The site on this target, a SUKH-4 immunity protein from Actinomycetes, posed a problem of mixed chemistry. A proline-rich loop led into a short strand whose backbone offered hydrogen bonds, and then into a helix where alanines and leucines lay among arginines. A binder had to satisfy that backbone and cover the nonpolar surface while accommodating the charges.

Target sequence: MDHPLGFALTDESGTRAAAGRTLRLIGHVHSPAEFLIGEDTADATVWVLDVARGELHPLNRDRERTERFLAAFGAYLHDGPPAPAPMVLDARQAAERLALLRAGKVAPRAPARPAVPHRKRLRRLLEALERADPDALAASWWCGSIEQAKDDLL

Starting 92-residue minibinder: MPRRYRFKLYLVPEELMDFEELIREPEKYIESAEEVYEVEDDVEEAIRIIERARRRPRVAALIVEIYDEDEEGGRVPSEYIHVILRPRRRRR

Predicted starting complex, target first:
């Protein structure tokens, strides 16, 4: 099952020492070669390991909170317009898109379900994150995704 | 028998352009647009309008509404394309 934001949580598969912590590996972000997700065996905190840099970025107080964040972001994305934001193209790309539409090689589609307004989606997201793990809102891996959500870019 | 499309193209002047606002609230640009083209089932003309706009230095973008005549009789747009001609990136 794919998780939002490039997350993939897997069965536990070994340990990894990094930055003074011993992490039980529980997944990755984007690919295992880029970012590993680990649970510190000593205190259960959850971290992202940037494999190339050997740096740890905090996620959450424990795995349950990380799963609650993923669920909250999943709900935020699901309540949005079923289609992504309008296509943003340069002139050449726009001409190609129109030609494909004329040729019948692609089709436009209206979404089947109504979208929840962004301000309401954002409020629901932020309330869910605050309830789950308020410390993660200040300084964590999630901060980039939170800023993208605030800008309606996620 | 190709599908029939109707296009409405709204020009966005450079002095009014705000990229983030264009993405979040495109209706403001649609409602205030002074230069608007409507094209009936002529993809080549829609493309020509985009190319002419690209050569104009004071046009920053177009909003293109695409109406699929088979979808609700073309009553509402089936797709929006925002064509960025002179992107304005905010400096940090």
């Amino acid at each position: 099952m794919d998780h939002p934001l490039g997350f993939a949580l897997t069965d536990e598969s070994g340990t990894r020492a990094a930055a003074g912590r011993t992490l039980r590996l529980i997944g990755h972000v984007h690919s295992p070669a880029e970012f590993l997700i680990g649970e510190d065996t000593a205190d259960a905190t959850v971290w992202v390991l940037d494999v190339a840099r050997g740096e740890l970025h905090p996620l959450n107080r424990d795995r349950e909170r990380t799963e609650r964040f993923l669920a909250a972001f999943g709900a935020y994305l699901h309540d949005g317009p079923p289609a992504p934001a309008p296509m943003v193209l340069d002139a050449r790309q726009a001409a190609e898109r129109l030609a494909l539409l004329r040729a019948g090689k692609v089709a436009p589609r209206a979404p089947a379900r109504p979208a929840v307004p962004h301000r309401k989606r954002l409020r629901r997201l932020l309330e869910a994150l605050e309830r789950a793990d308020p410390d993660a809102l200040a300084a964590s891996w999630w901060c980039g995704s939170i800023e993208q959500a605030k800008d309606d870019l996620l | 028998m190709p599908r029939r499309y109707r296009f409405k193209l709204y020009l966005v002047p450079e002095e009014l352009m705000d990229f983030e606002e264009l993405i979040r609230e495109p209706e403001k640009y649609i409602e205030s647009a002074e230069e608007v083209y409507e094209v009936e089932d002529d993809v080549e003309e829609a493309i020509r309008i985009i190319e002419r706009a690209r050569r104009r230095p004071r046009v920053a973008a177009l909003i293109v509404e695409i109406y699929d005549e088979d979808e609700e009789g073309g009553r509402v747009p089936s797709e929006y394309i925002h064509v960025i001609l002179r992107p304005r990136r905010r400096r940090r």

All structures and effects on binding were model predictions, with no experiment behind them. Initially, the binder's fourth strand paired with target M87 and L89, and its third helix lay against the target helix. Substitutions refer to the binder, and each mutant was compared with the parent sequence, the best design up to that point.

## Mutant 1: Y5A/H82L

Y5, in the first strand, contacted target L101 and P108, while H82, in the fourth, lay against target P86 and V88. With Y5A/H82L, predicted binding held steady. A5 had no persistent contact, but L82 kept V88 and the backbone hydrogen bonds to target M87 and L89. New contacts from binder I23 and P26 may have offset the losses.

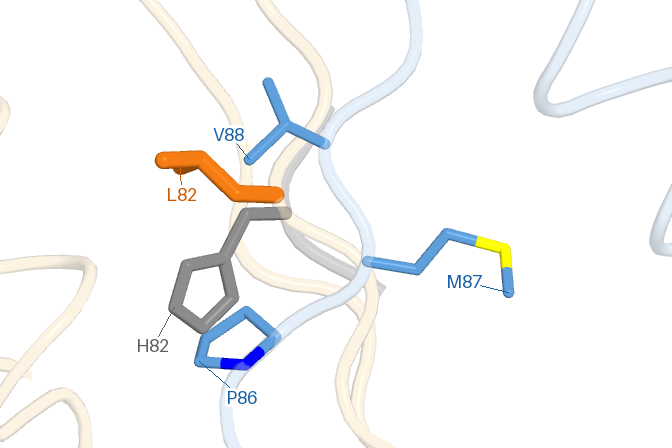
H82L near target P86, M87 and V88, with the old side chain gray, the new one orange and target residues blue. Only one of the repeated predictions is pictured each time, with dashes for its possible hydrogen bonds; the discussion ignores those that don't recur across predictions.

## Mutant 2: V43I/I81K/L85A

V43, in the third helix, touched target L98 and R102, strand residue I81 touched target L89 and R97, and loop residue L85 grazed target A91. Together, the substitutions were a likely setback. The mutant could not be placed reliably. A lysine between a leucine and an arginine could have been unfavorable, but its effect was not isolated.

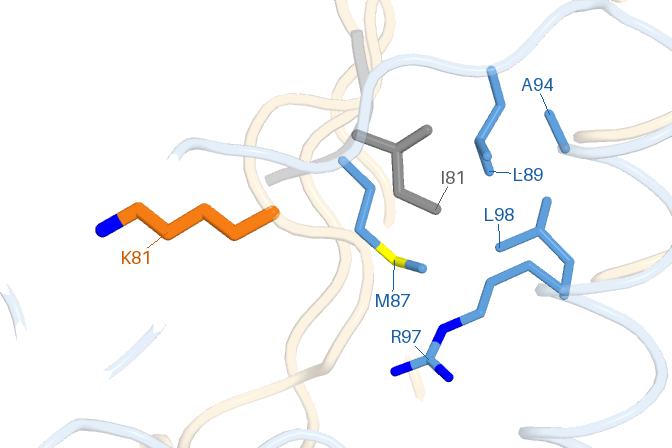
I81K among target M87, L89, A94, R97 and L98.

## Mutant 3: Y80R

Y80, in the pairing strand, rested on target P86 and made a backbone hydrogen bond with target M87. Given Y80R, the binder was predicted to bind better. R80 kept the hydrogen bond but lost P86, while binder P77 gained target P84. A small adjustment of the strand may have helped, although the contacts gave no clear explanation. Y80R entered the parent sequence.

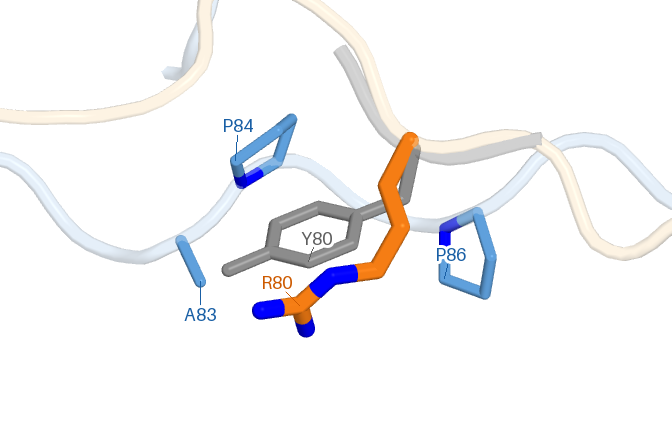
Y80R beside target A83, P84 and P86.

## Mutant 4: Y5R/E72D/E79F

Y5 contacted target L101 and P108, and loop residue E72 had no regular partner. Strand residue E79 touched target M87 and P108, formed a salt bridge with R97 and hydrogen-bonded to the R109 backbone. When all three were replaced, modelled binding dropped sharply. No dependable pose emerged. Adding a positive charge and removing a negative one near target arginines was a possible cause.

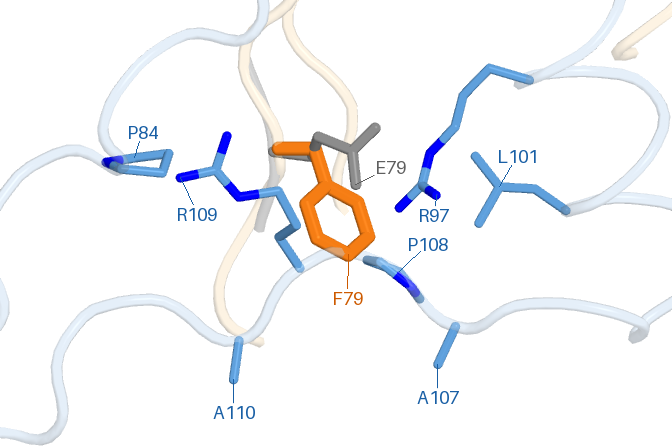
E79F with target R97, L101, P108 and R109.

## Mutant 5: L85A

L85, just beyond the pairing strand, only brushed target A91. L85A alone was likely a setback. A85 made no lasting contact, and binder P77 gained target P81. These small differences did not account for the result, so the leucine may have supported the binder's own structure. Its loss may also have contributed in mutant 2.

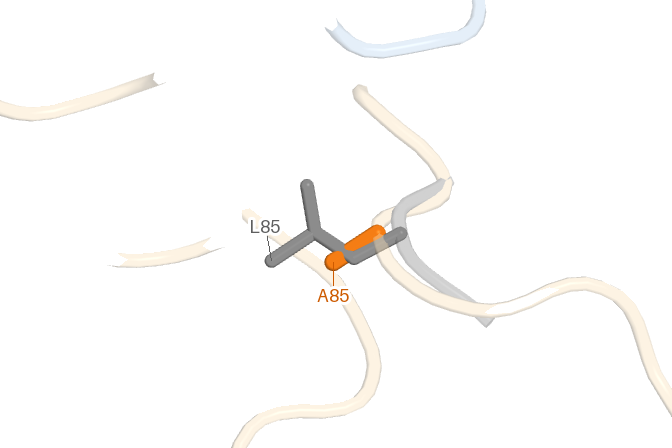
L85A, with no target residue near enough to be drawn.

## Mutant 6: E44R

E44, in the third helix, formed a salt bridge with target R102. With the charge reversed, the binder was expected to bind no differently. R44 had no stable target contact. The bridge probably contributed little, as is common for ion pairs exposed to water.

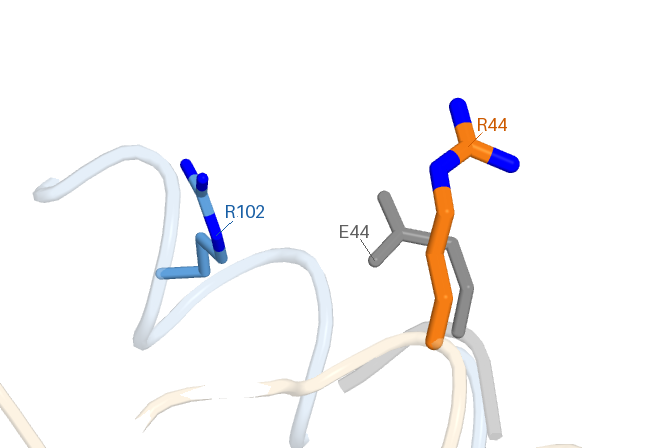
E44R opposite target R102.

## Mutant 7: Y5F

The Y5 side chain lay against target L101 and P108. Removing its hydroxyl left predicted binding about level. F5 retained both contacts, although binder E79 lost P108. The hydroxyl appeared unnecessary on this nonpolar patch, consistent with the tolerance of alanine in mutant 1.

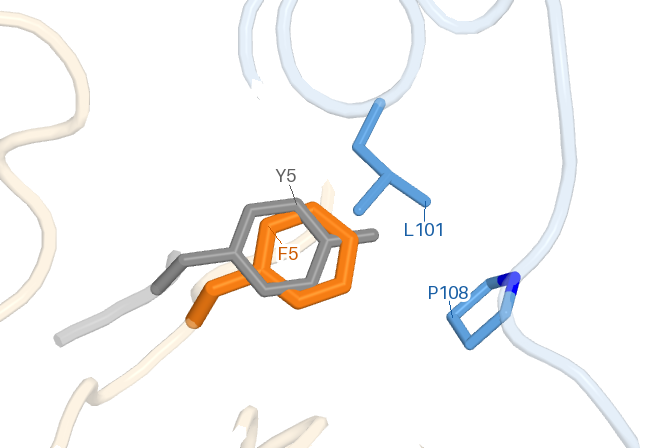
Y5F against target L101 and P108.

## Mutant 8: E79F/H82Y

E79 made polar contacts with target R97 and R109 and touched M87 and P108, while H82 covered target P86 and V88. The pair of substitutions was a probable setback. Y82 preserved the histidine's contacts, but F79 kept only P108, and binder F7 and I66 lost target L98. The bulky phenylalanine may have disturbed nearby packing, though a cost from Y82 was not excluded.

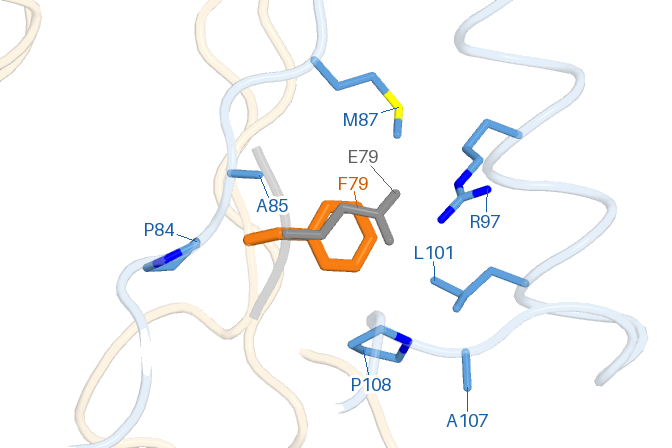
E79F surrounded by target M87, R97, L101 and P108.

## Mutant 9: I47M/E79A

I47, in the third helix, touched target A95 and L98, and E79 held the salt bridge to target R97. Carrying I47M/E79A, the binder was predicted to bind about as well as before. M47 kept L98, A79 kept only P108, and binder F7 and I66 shifted from L98 to L101. The bridge was therefore dispensable in this context, suggesting that lost charge alone did not explain mutant 8.

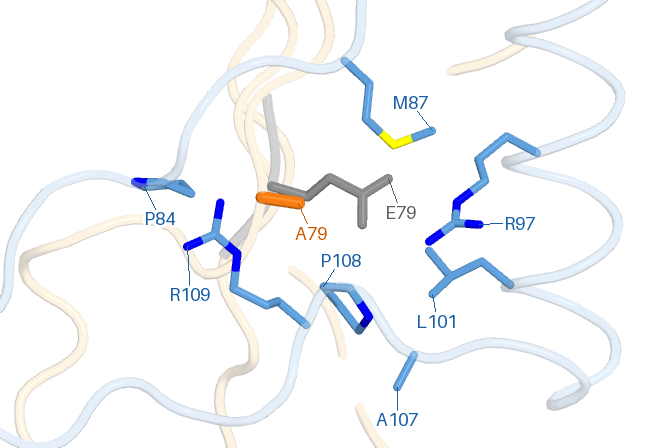
E79A near target M87, R97, P108 and R109.

## Mutant 10: A46E/P77S

A46, in the third helix, lightly touched target L98, and P77, in the fourth strand, rested on target P84. With A46E/P77S, computed binding fell steeply. The binder's position could not be established. A carboxylate beside leucine or the loss of proline's rigidity could have been responsible, but neither was tested alone.

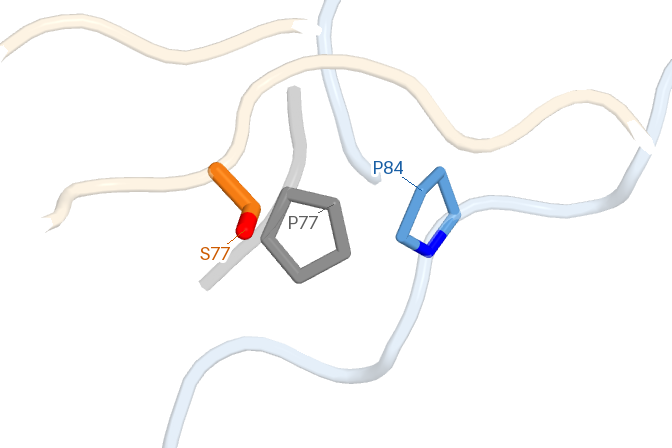
P77S next to target P84.

## Mutant 11: Y5F/E72V/I84V

Y5 contacted target L101 and P108, E72 lacked a steady partner, and strand residue I84 touched target V88 while hydrogen-bonding to the L89 backbone. The combination was likely neutral. F5 kept its contacts, V72 grazed target D152, and V84 lost V88 but retained the hydrogen bond. Valine, branched like isoleucine, presumably preserved the strand geometry.

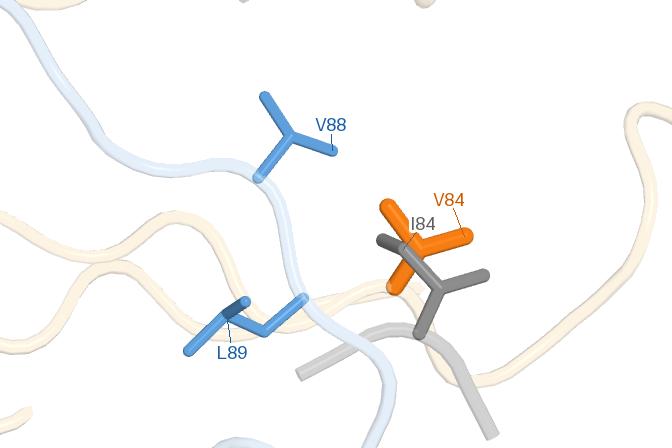
I84V beside target V88 and L89.

## Mutant 12: R75Q/E79D/I84Y

Along the fourth strand, R75 touched target D152 and hydrogen-bonded to its backbone, E79 paired with target R97, and I84 contacted target V88 and L89. Given these three substitutions, the binder was expected to bind worse. Its pose was uncertain. Shortened polar side chains and a bulky ring at the strand's end were all plausible, inseparable causes.

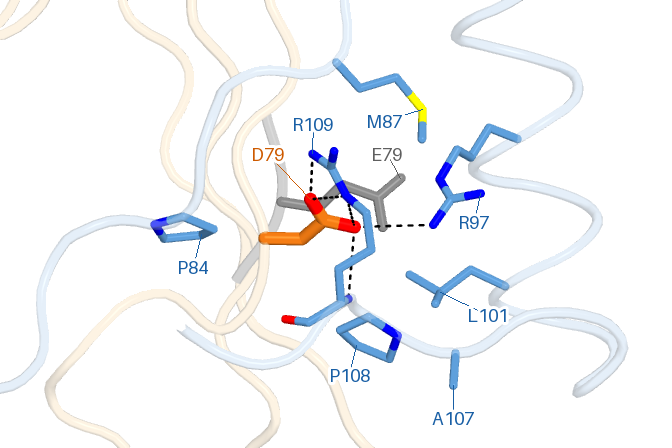
E79D with target M87, R97, P108 and R109.

## Mutant 13: E65N/S78D/R80I

E65, in the third strand, had no persistent target contact, S78 touched target P108, and R80 hydrogen-bonded through its backbone to target M87. With all three changed, predicted binding rose. N65 remained out of contact, D78 kept P108, and I80 added packing against target P84 and P86. Binder V76 gained target A83 as P77 lost P84. Isoleucine suits both strands and proline surfaces, but its share of the gain was not isolated. All three substitutions were carried forward.

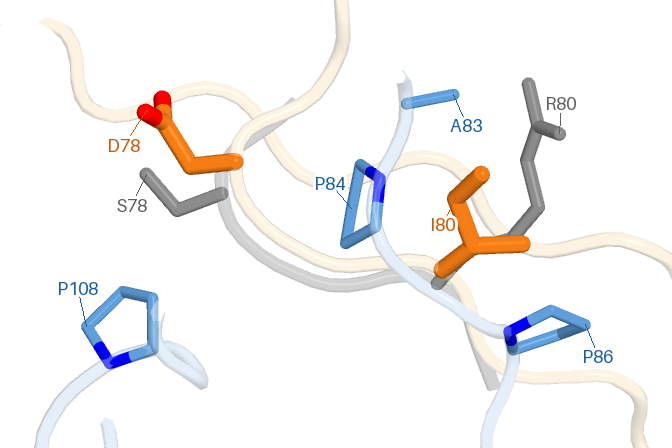
R80I and S78D with target A83, P84, P86 and P108.

## Mutant 14: E27Q/V76T/H82F

E27, in the second helix, had no regular partner, V76 touched target A83, and H82 lay on target P86 and V88. The set likely made little difference. Q27 stayed out of contact, while T76 and F82 reproduced the earlier interactions. As with leucine at 82, the backbone hydrogen bonds persisted, suggesting that histidine itself was not required.

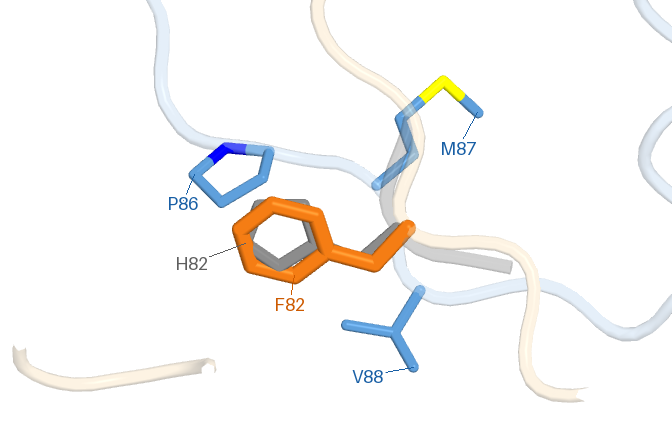
H82F against target P86, M87 and V88.

## Mutant 15: K8Y/E27Q

Neither K8, in the first strand, nor E27 contacted the target consistently. Given K8Y/E27Q, the binder was predicted to bind better. Y8 settled against target L153, and Q27 grazed target Q148 and L154. Binder E25 gained a hydrogen bond to target H30, and binder R3 reached target P108 as D78 and E79 left it. Because E27Q had appeared in a neutral mutant, tyrosine covering the leucine was the likelier contributor, although K8Y was never tested alone. Both substitutions were retained.

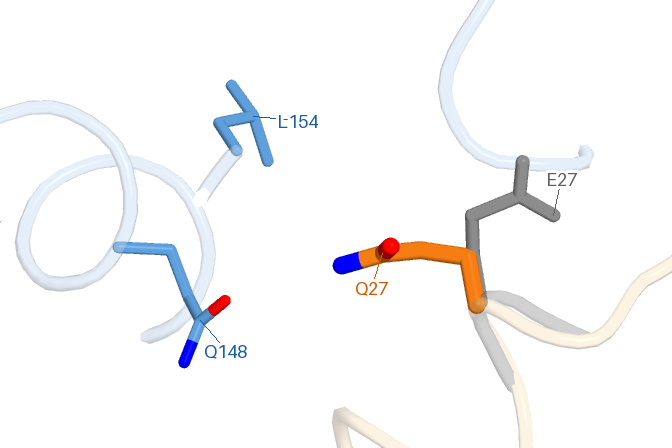
E27Q near target Q148 and L154.

## The resulting design

Mutant 15 was the best overall, differing from the start by K8Y/E27Q/E65N/S78D/Y80I. It had a confidently modelled interface and was predicted to bind far better than the starting design.

Final sequence: MPRRYRFYLYLVPEELMDFEELIREPQKYIESAEEVYEVEDDVEEAIRIIERARRRPRVAALIVNIYDEDEEGGRVPDEIIHVILRPRRRRR

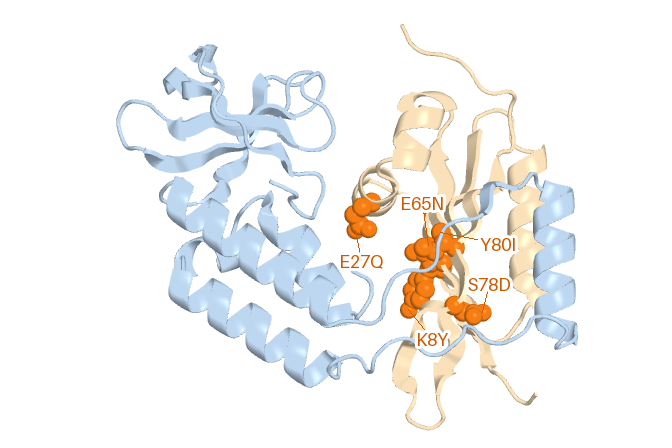
The final complex, with the target pale blue, the binder pale orange and the substituted side chains as orange spheres.

The predictions favored a binder whose residues 80, 82 and 84 paired through their backbones with target M87 and L89. The best design placed isoleucine at 80 against the target prolines. Position 82 accepted histidine, leucine or phenylalanine, and 84 accepted isoleucine or valine. Nonpolar F7, V43, I47, I50, I81 and V83 covered the target helix, while Y8 and Y67 extended the interface to target L153. The salt bridges from binder 44 and 79 and the hydroxyl at 5 appeared optional.

The predictions argued against shortening L85 to alanine and against phenylalanine at 79, which occurred in two unfavorable combinations. Charges beside nonpolar target residues (binder 5, 46 and 81), loss of P77 and the R75Q/E79D/I84Y set also warranted caution, although these were tested only in combination.